Substitutions in a minibinder against a Trm112 family protein

The target was a Trm112 family protein from the PVC group, with this sequence: MIDKELLDLLCCPETGSPLVEADGALLARLNEAIAAGRVKNRAGDTVAAALAGGLVAGGANLLYPIIEDLPVMLIDEAIPLAPIGKQPDRPGGCDSSETAIRGQQSAVGGGGE

The starting binder had this sequence: MSKRKRRIYEILKEYLKDFVKNPKYFSEERIIKIFELLAKKFGLEEQIEEFKEMIKKAYKEAN

Here is the predicted structure of the unmutated complex.
Amino acid sequence: MIDKELLDLLCCPETGSPLVEADGALLARLNEAIAAGRVKNRAGDTVAAALAGGLVAGGANLLYPIIEDLPVMLIDEAIPLAPIGKQPDRPGGCDSSETAIRGQQSAVGGGGE
Amino acid sequence: MSKRKRRIYEILKEYLKDFVKNPKYFSEERIIKIFELLAKKFGLEEQIEEFKEMIKKAYKEAN
């Protein structure tokens, strides 16, 4: 977990917003989208690896990933969160693209691998 | 230095591109404190003075 002293010193480098650690529900949704290839960072690169943690800048609606226990406090690597909650598309039918290998399967009935 | 320490060192250098652009939120002293904590956490204590020099230079150039 992140050191509280460090967390108190950090803020969003773009907006100055305070940071909080991402909770497990947010990480689960984000990692599901990452496995599906739907997540891009601010630089436009597709995020390919599941995140073990992140720091959320709530006012900016961004997540800064934590990689190897280091918060990556780089604006270009930040992940916009706005699209993560708007997925009315499929209630968990799996499938269109596919075959992401992951430890957490979609929580809705159609569990593929 | 190990591969992990080297990666962390490089990422910390990249922080300066963004941190110094917001001096209202990231004073030079605050950036130094952040780098000291991270250097101690990741075993980069020998690089702290190098980080301080980089921070001073980048902050001066941006502000």

No experiments were involved, so every structure and binding effect described here is a computational prediction.

The first variant, Tyr15Met, was expected to be a stronger binder than the starting design. In the binder's first helix, Tyr15 had hydrogen-bonded to the backbone of target Pro71 and lain against Val72, Met73 and Leu74. Methionine kept only the contacts with Met73 and Leu74, so a flexible, nonpolar side chain may have fitted this hydrophobic patch better than a rigid ring. This variant became the incumbent, the best design so far and the base for further substitutions.

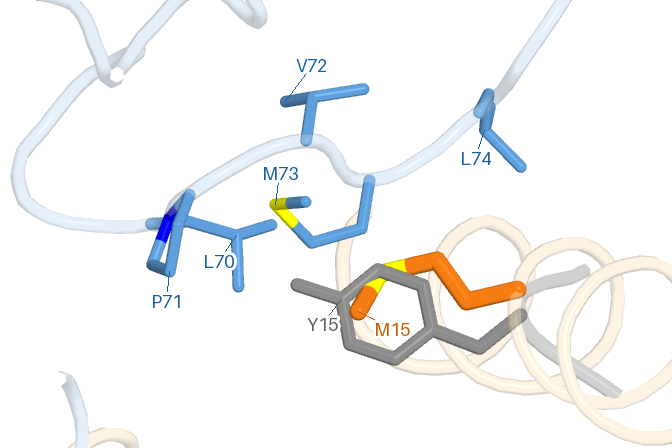
Tyr15Met beside target Pro71, Val72, Met73 and Leu74, with the old side chain in gray, the new one in orange and target residues in blue. These views use one predicted model apiece and draw its polar contacts as dashes; only those that persist from model to model count as bonds in the text.

Phe26Tyr, in the loop between the binder's first two helices, left predicted affinity about the same. The ring still rested on target Cys11 and Pro13, and now also touched Leu10 and hydrogen-bonded to the Cys11 backbone. Removing the hydroxyl from water may have cost as much as that bond returned. The incumbent stayed.

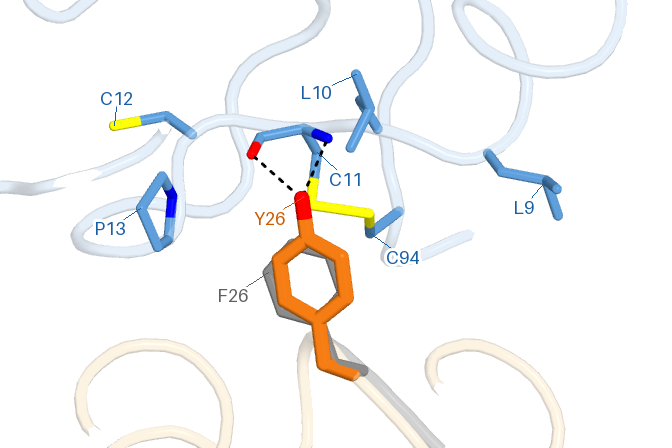
Phe26Tyr with target Leu10, Cys11 and Pro13.

Asp18Phe, in the first helix, was expected to hurt. Aspartate had touched target Ile75 and hydrogen-bonded to its backbone, whereas phenylalanine lost the bond and lay against Leu74 and Ile75. The ring was perhaps too bulky to settle well enough to repay that loss, and it was not kept.

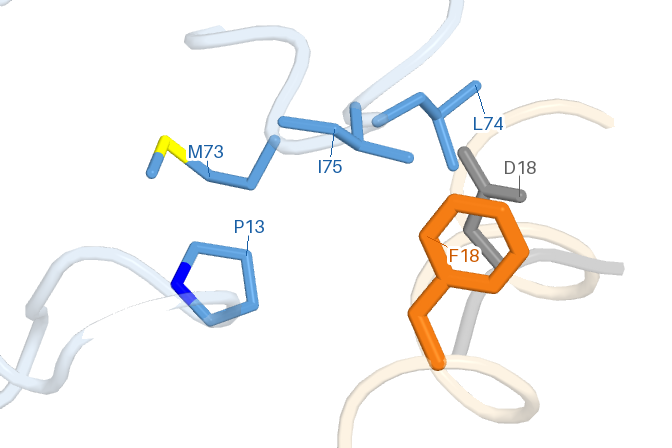
Asp18Phe with target Leu74 and Ile75.

Combining Ile11Arg, Phe26Tyr and Asn63Gln had essentially no predicted effect. Arg11, in the first helix, retained isoleucine's contact with target Leu70 and added a salt bridge to Glu77, although the binder's own Glu14 now sat near that same negative charge. Tyr26 repeated its earlier contacts, and neither residue at the binder's C-terminus engaged the target steadily. The new polar interactions brought no net gain, and the incumbent was unchanged.

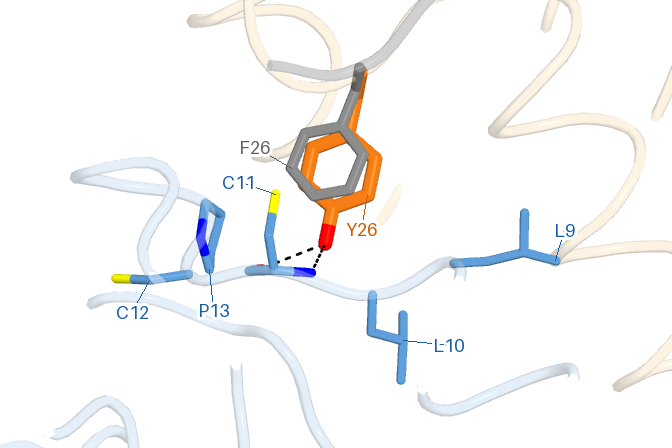
Phe26Tyr, one substitution of this variant, with target Leu10, Cys11 and Pro13.

With Glu10Lys, Ile11Arg and Leu37Met together, predicted affinity was higher. Binder position 10 made no steady contact before or after, while Arg11 again lay on target Leu70 and paired with Glu77. In the second helix, Met37 covered target Glu5 and Leu6 as leucine had, and elsewhere binder Phe19 picked up target Leu10. Added positive charge may have suited this acidic surface, but no single substitution could be credited. All three passed into the new incumbent.

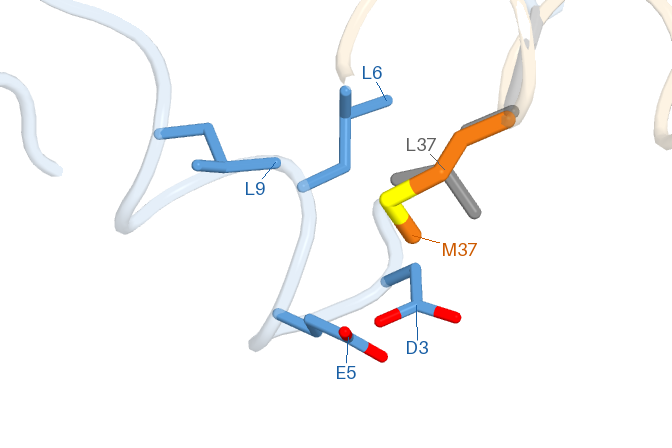
Leu37Met, one substitution of this variant, with target Glu5 and Leu6.

The variant carrying Glu14Met, Tyr25Thr and Phe42Arg was expected to be a much weaker binder. Met14 stayed on target Leu74 and removed the like-charge pairing with Glu77. In the binder loop, however, Tyr25 had covered target Glu14, Thr15 and Gly16 and bonded to the Thr15 backbone, whereas threonine only grazed Cys11 and Gly16. In the second helix, Arg42 kept phenylalanine's contact with target Leu70 but swapped packing against Asp69 for a bond to its backbone. Binder Arg4 lost its salt bridge to target Glu68, and binder Lys41 its bond to the Asp69 backbone. Losing either aromatic ring could have contributed, and the set was dropped.

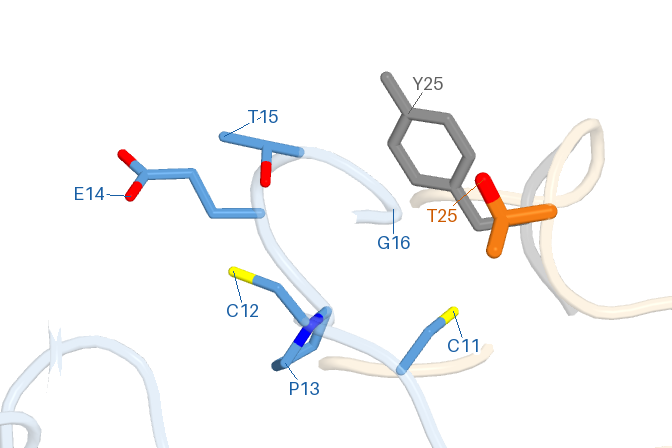
Tyr25Thr, one substitution of this variant, with target Cys11, Glu14, Thr15 and Gly16.

Arg11Pro was expected to reduce affinity sharply and was not retained. Proline still touched target Leu70, but the salt bridge to Glu77 disappeared, as did binder Arg4's salt bridge and backbone hydrogen bond to target Glu68. Proline cannot donate the backbone hydrogen bond that a helix needs, so distortion of the first helix would plausibly explain losses this far from the substitution.

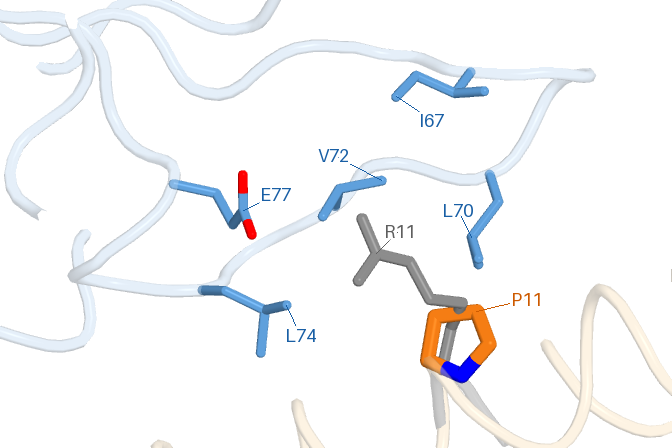
Arg11Pro with target Leu70 and Glu77.

Asp18Val was expected to enhance affinity. Like phenylalanine, valine gave up the bond to the backbone of target Ile75 and touched Leu74 and Ile75, but it also reached Pro13. Binder Met15 gained contact with target Leu70, and binder Tyr25 with Pro13. The contrast with phenylalanine suggested a hydrophobic site with limited room, where a compact side chain let its neighbors seat well. This variant became the incumbent.

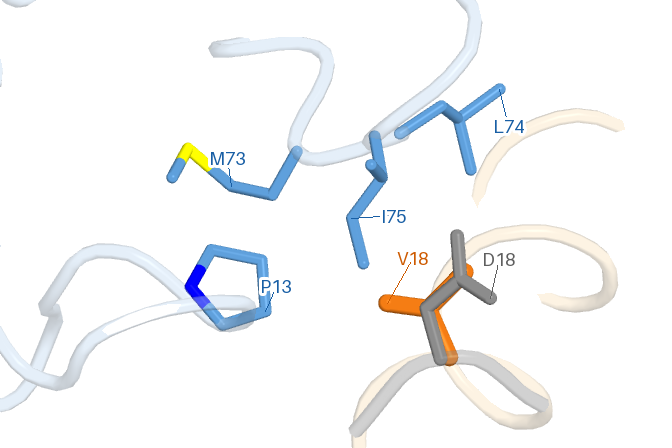
Asp18Val with target Pro13, Leu74 and Ile75, the old binder laid onto the new pose.

For Lys24Ala, Phe26Met and Phe42Tyr together, the predicted effect was strongly negative. Lys24, in the binder loop, had only brushed target Asp95 and Ser96, and alanine made no steady contact. Met26 kept target Cys11 but exchanged Pro13 for Leu10. Tyr42 remained against target Asp69 and Leu70 and bonded to both backbones, yet the binder lost the Arg4 salt bridge to Glu68, the Lys41 bond to Asp69 and Ile8's contact with Leu70. The new bonds may have come at the expense of the surrounding fit, though the substitutions could not be separated. None was kept.

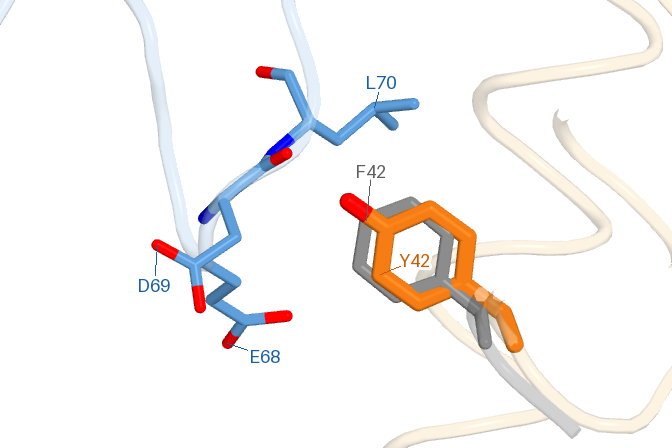
Phe42Tyr, one substitution of this variant, with target Glu68, Asp69 and Leu70.

Pro23Ser made predicted affinity much lower and was discarded. Neither residue at this binder loop position touched the target steadily, and the only loss was the distant bond from binder Lys41 to target Asp69. The contacts did not explain so large an effect. Proline may have stiffened the loop that presents Tyr25 and Phe26.

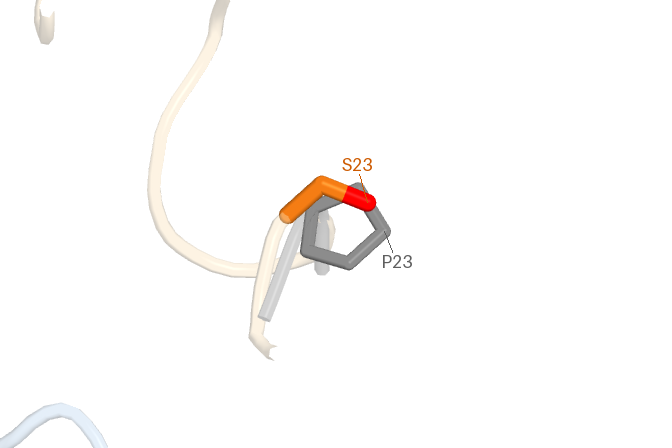
Pro23Ser, with no target residue near enough to be drawn.

Next came Arg11His, Ser27Gly and Ile34Val, which together were expected to hurt badly. Histidine stayed on target Leu70 but lacked the salt bridge to Glu77. Position 27 in the binder loop made no steady contact either way, though glycine could have loosened the backbone, and binder Tyr25 lost touch with target Glu14. In the second helix, Val34 kept isoleucine's contacts with target Leu9 and Leu10 and added Leu6. The lost bridge and a more flexible loop were both plausible causes, and the incumbent stood.

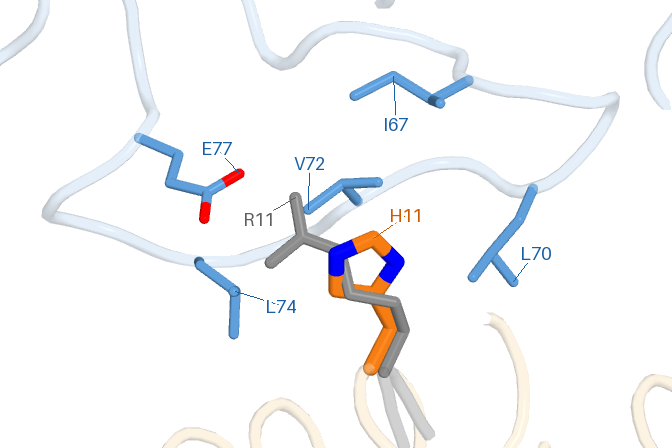
Arg11His, one substitution of this variant, with target Leu70 and Glu77.

A much weaker binder was expected from Pro23Asp, Arg30Thr and Phe42Leu. Asp23 made no steady contact. In the second helix, Thr30 still touched target Leu9 but lacked arginine's bond to its backbone and reach to Cys94. Leu42 kept phenylalanine's partners, target Asp69 and Leu70, but binder Arg4, Ile8 and Lys41 lost the same interactions as in the variant containing Tyr42. Given the result with Ser23, removing the proline might alone have been enough. The set was not adopted.

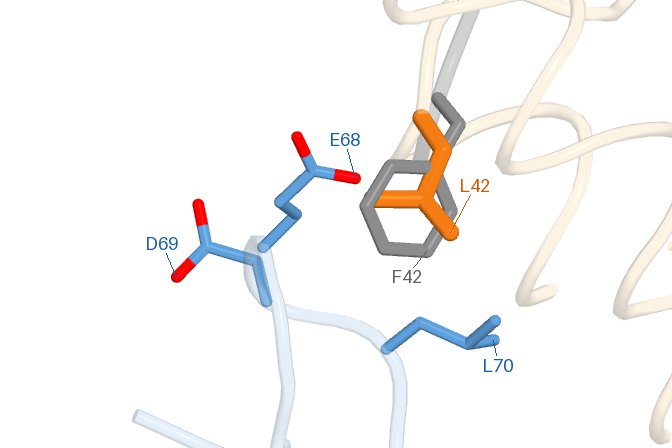
Phe42Leu, one substitution of this variant, with target Asp69 and Leu70.

Glu14Arg, in the binder's first helix, was predicted to be about neutral. Arginine preserved the contact with target Leu74 and turned the like-charge pairing with Glu77 into a salt bridge. Since binder Arg11 already paired with Glu77, another positive partner may have had little to add. The incumbent kept its glutamate.

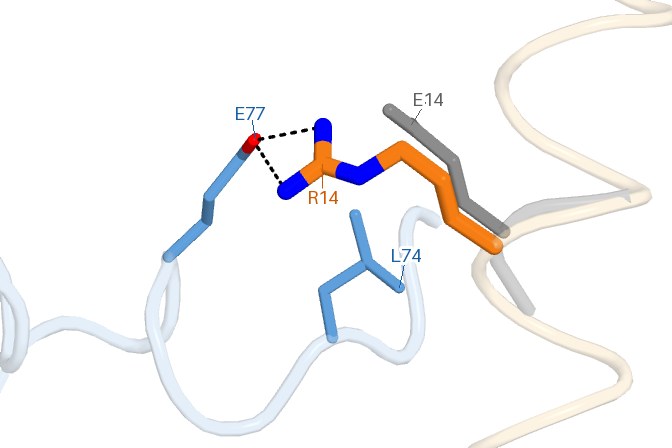
Glu14Arg with target Leu74 and Glu77.

Tyr25Arg was expected to reduce affinity greatly. The incumbent's tyrosine spread across target Pro13, Glu14, Thr15, Gly16 and Cys94 and bonded to the Thr15 backbone. Arginine held only Thr15 and Gly16, without the bond, while binder Ile8 lost target Leu70 and binder Val18 lost Leu74. This single substitution suggested that the target loop favored a flat ring with a well-placed hydroxyl, and tyrosine was retained.

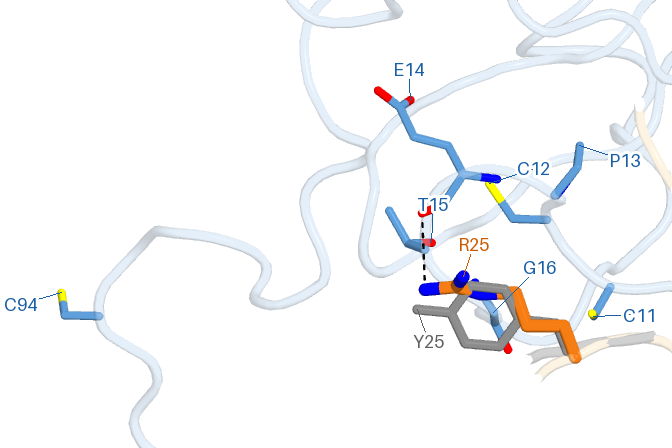
Tyr25Arg with target Pro13, Glu14, Thr15, Gly16 and Cys94.

Predicted affinity was lower with Tyr25Trp, Arg30Lys and Met37Phe. Tryptophan covered target Cys11, Pro13, Thr15 and Gly16, but lost Glu14, Cys94 and the Thr15 bond. Lys30 stayed on target Leu9 without arginine's backbone bond or contact with Cys94, and Phe37 added target Asp3 to Glu5 and Leu6. The missing backbone bonds offered a plausible explanation, though neither was tested alone here. The incumbent remained.

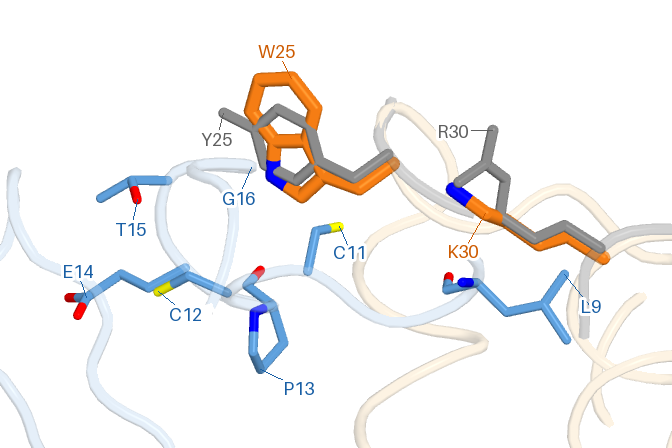
Tyr25Trp and Arg30Lys, from this variant, with target Leu9, Cys11, Pro13, Thr15 and Gly16.

Reverting with Met37Leu made little difference to predicted affinity. Both side chains rested on target Glu5 and Leu6, although binder Phe19 lost its contact with target Leu10. The earlier gain that accompanied Met37 therefore probably owed more to Lys10, Arg11 or their combination. Methionine stayed in the incumbent.

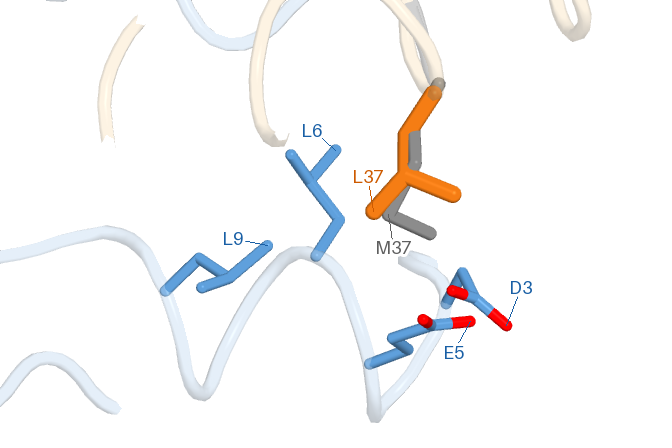
Met37Leu with target Glu5 and Leu6.

Leu38Val, in the second helix, was expected neither to help nor to hurt. Valine still spanned target Leu6 and Leu70, and although some neighboring contacts slipped, including binder Met15's with Leu70, the site appeared to tolerate a smaller aliphatic residue. Leucine was kept.

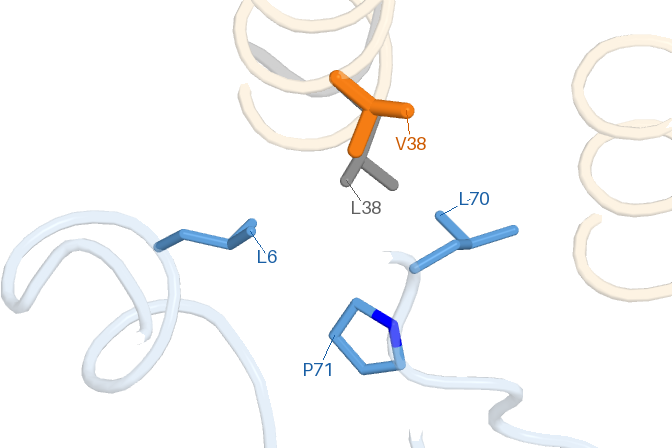
Leu38Val with target Leu6 and Leu70.

The predicted effect of Arg7Ser, Tyr25Trp and Met37Gln was negative. Ser7, in the first helix, gave up arginine's salt bridge to target Glu68, and binder Arg4 lost its bridge to that residue too. Trp25 again lacked the bond to target Thr15, while Gln37 traded packing on Glu5 and Leu6 for a hydrogen bond to Glu5. Each substitution removed an interaction, so the cause could not be assigned, and the incumbent held.

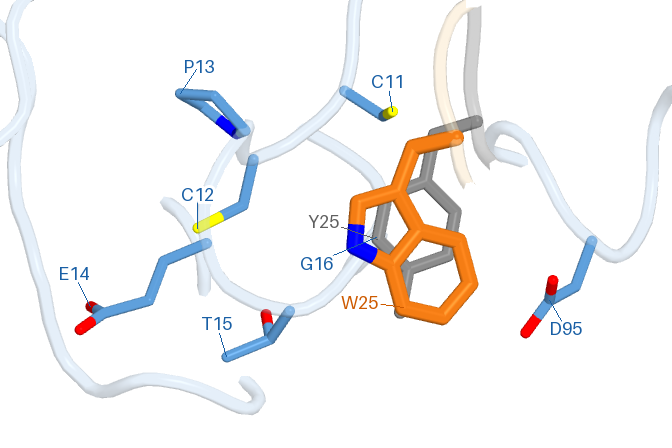
Tyr25Trp, one substitution of this variant, with target Cys11, Pro13, Thr15 and Gly16.

The best design overall thus carried Glu10Lys, Ile11Arg, Tyr15Met, Asp18Val and Leu37Met. It had a confidently modelled interface and was expected to be a much stronger binder than the starting design. Its sequence was: MSKRKRRIYKRLKEMLKVFVKNPKYFSEERIIKIFEMLAKKFGLEEQIEEFKEMIKKAYKEAN

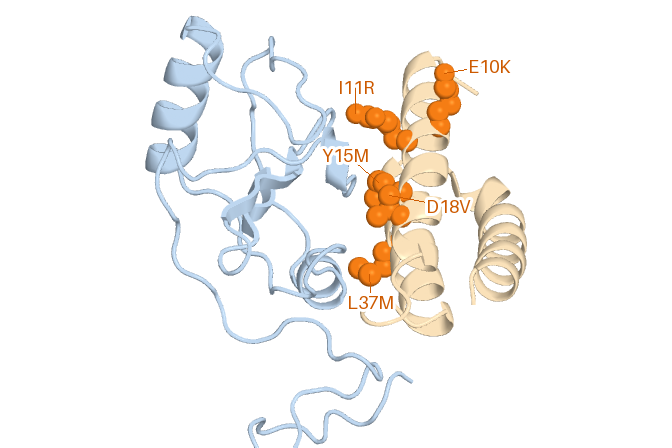
The final complex, with the target in pale blue, the binder in pale orange and side chains that differ from the start as orange spheres.

The predictions favored well-fitted nonpolar side chains along the target's stretch from Leu70 to Ile75, most clearly a flexible methionine at binder position 15 and a compact valine at 18. Binder Ile8, Phe19, Ile34, Met37, Leu38 and Phe42 completed the hydrophobic face over target Leu6, Leu9, Leu10, Leu70 and Met73, with leucine acceptable at 37 and valine at 38. In the binder loop, the predictions favored Pro23, Tyr25 against the target's Pro13 to Gly16 segment, and phenylalanine or tyrosine at 26. Binder Arg4, Arg7 and Arg11 met target Glu68, Asp69 and Glu77, and binder Arg30 bonded to the target's Leu9 backbone, although the evidence for keeping these arginines and Phe42 was largely indirect.

The predictions argued against proline in the first helix, a bulky ring at 18, and replacing Pro23 or Tyr25. Extra hydrogen bonds or salt bridges did not by themselves raise predicted affinity, and the clearest predicted gains came from exchanging a hydrogen-bonding side chain for a nonpolar one of suitable size.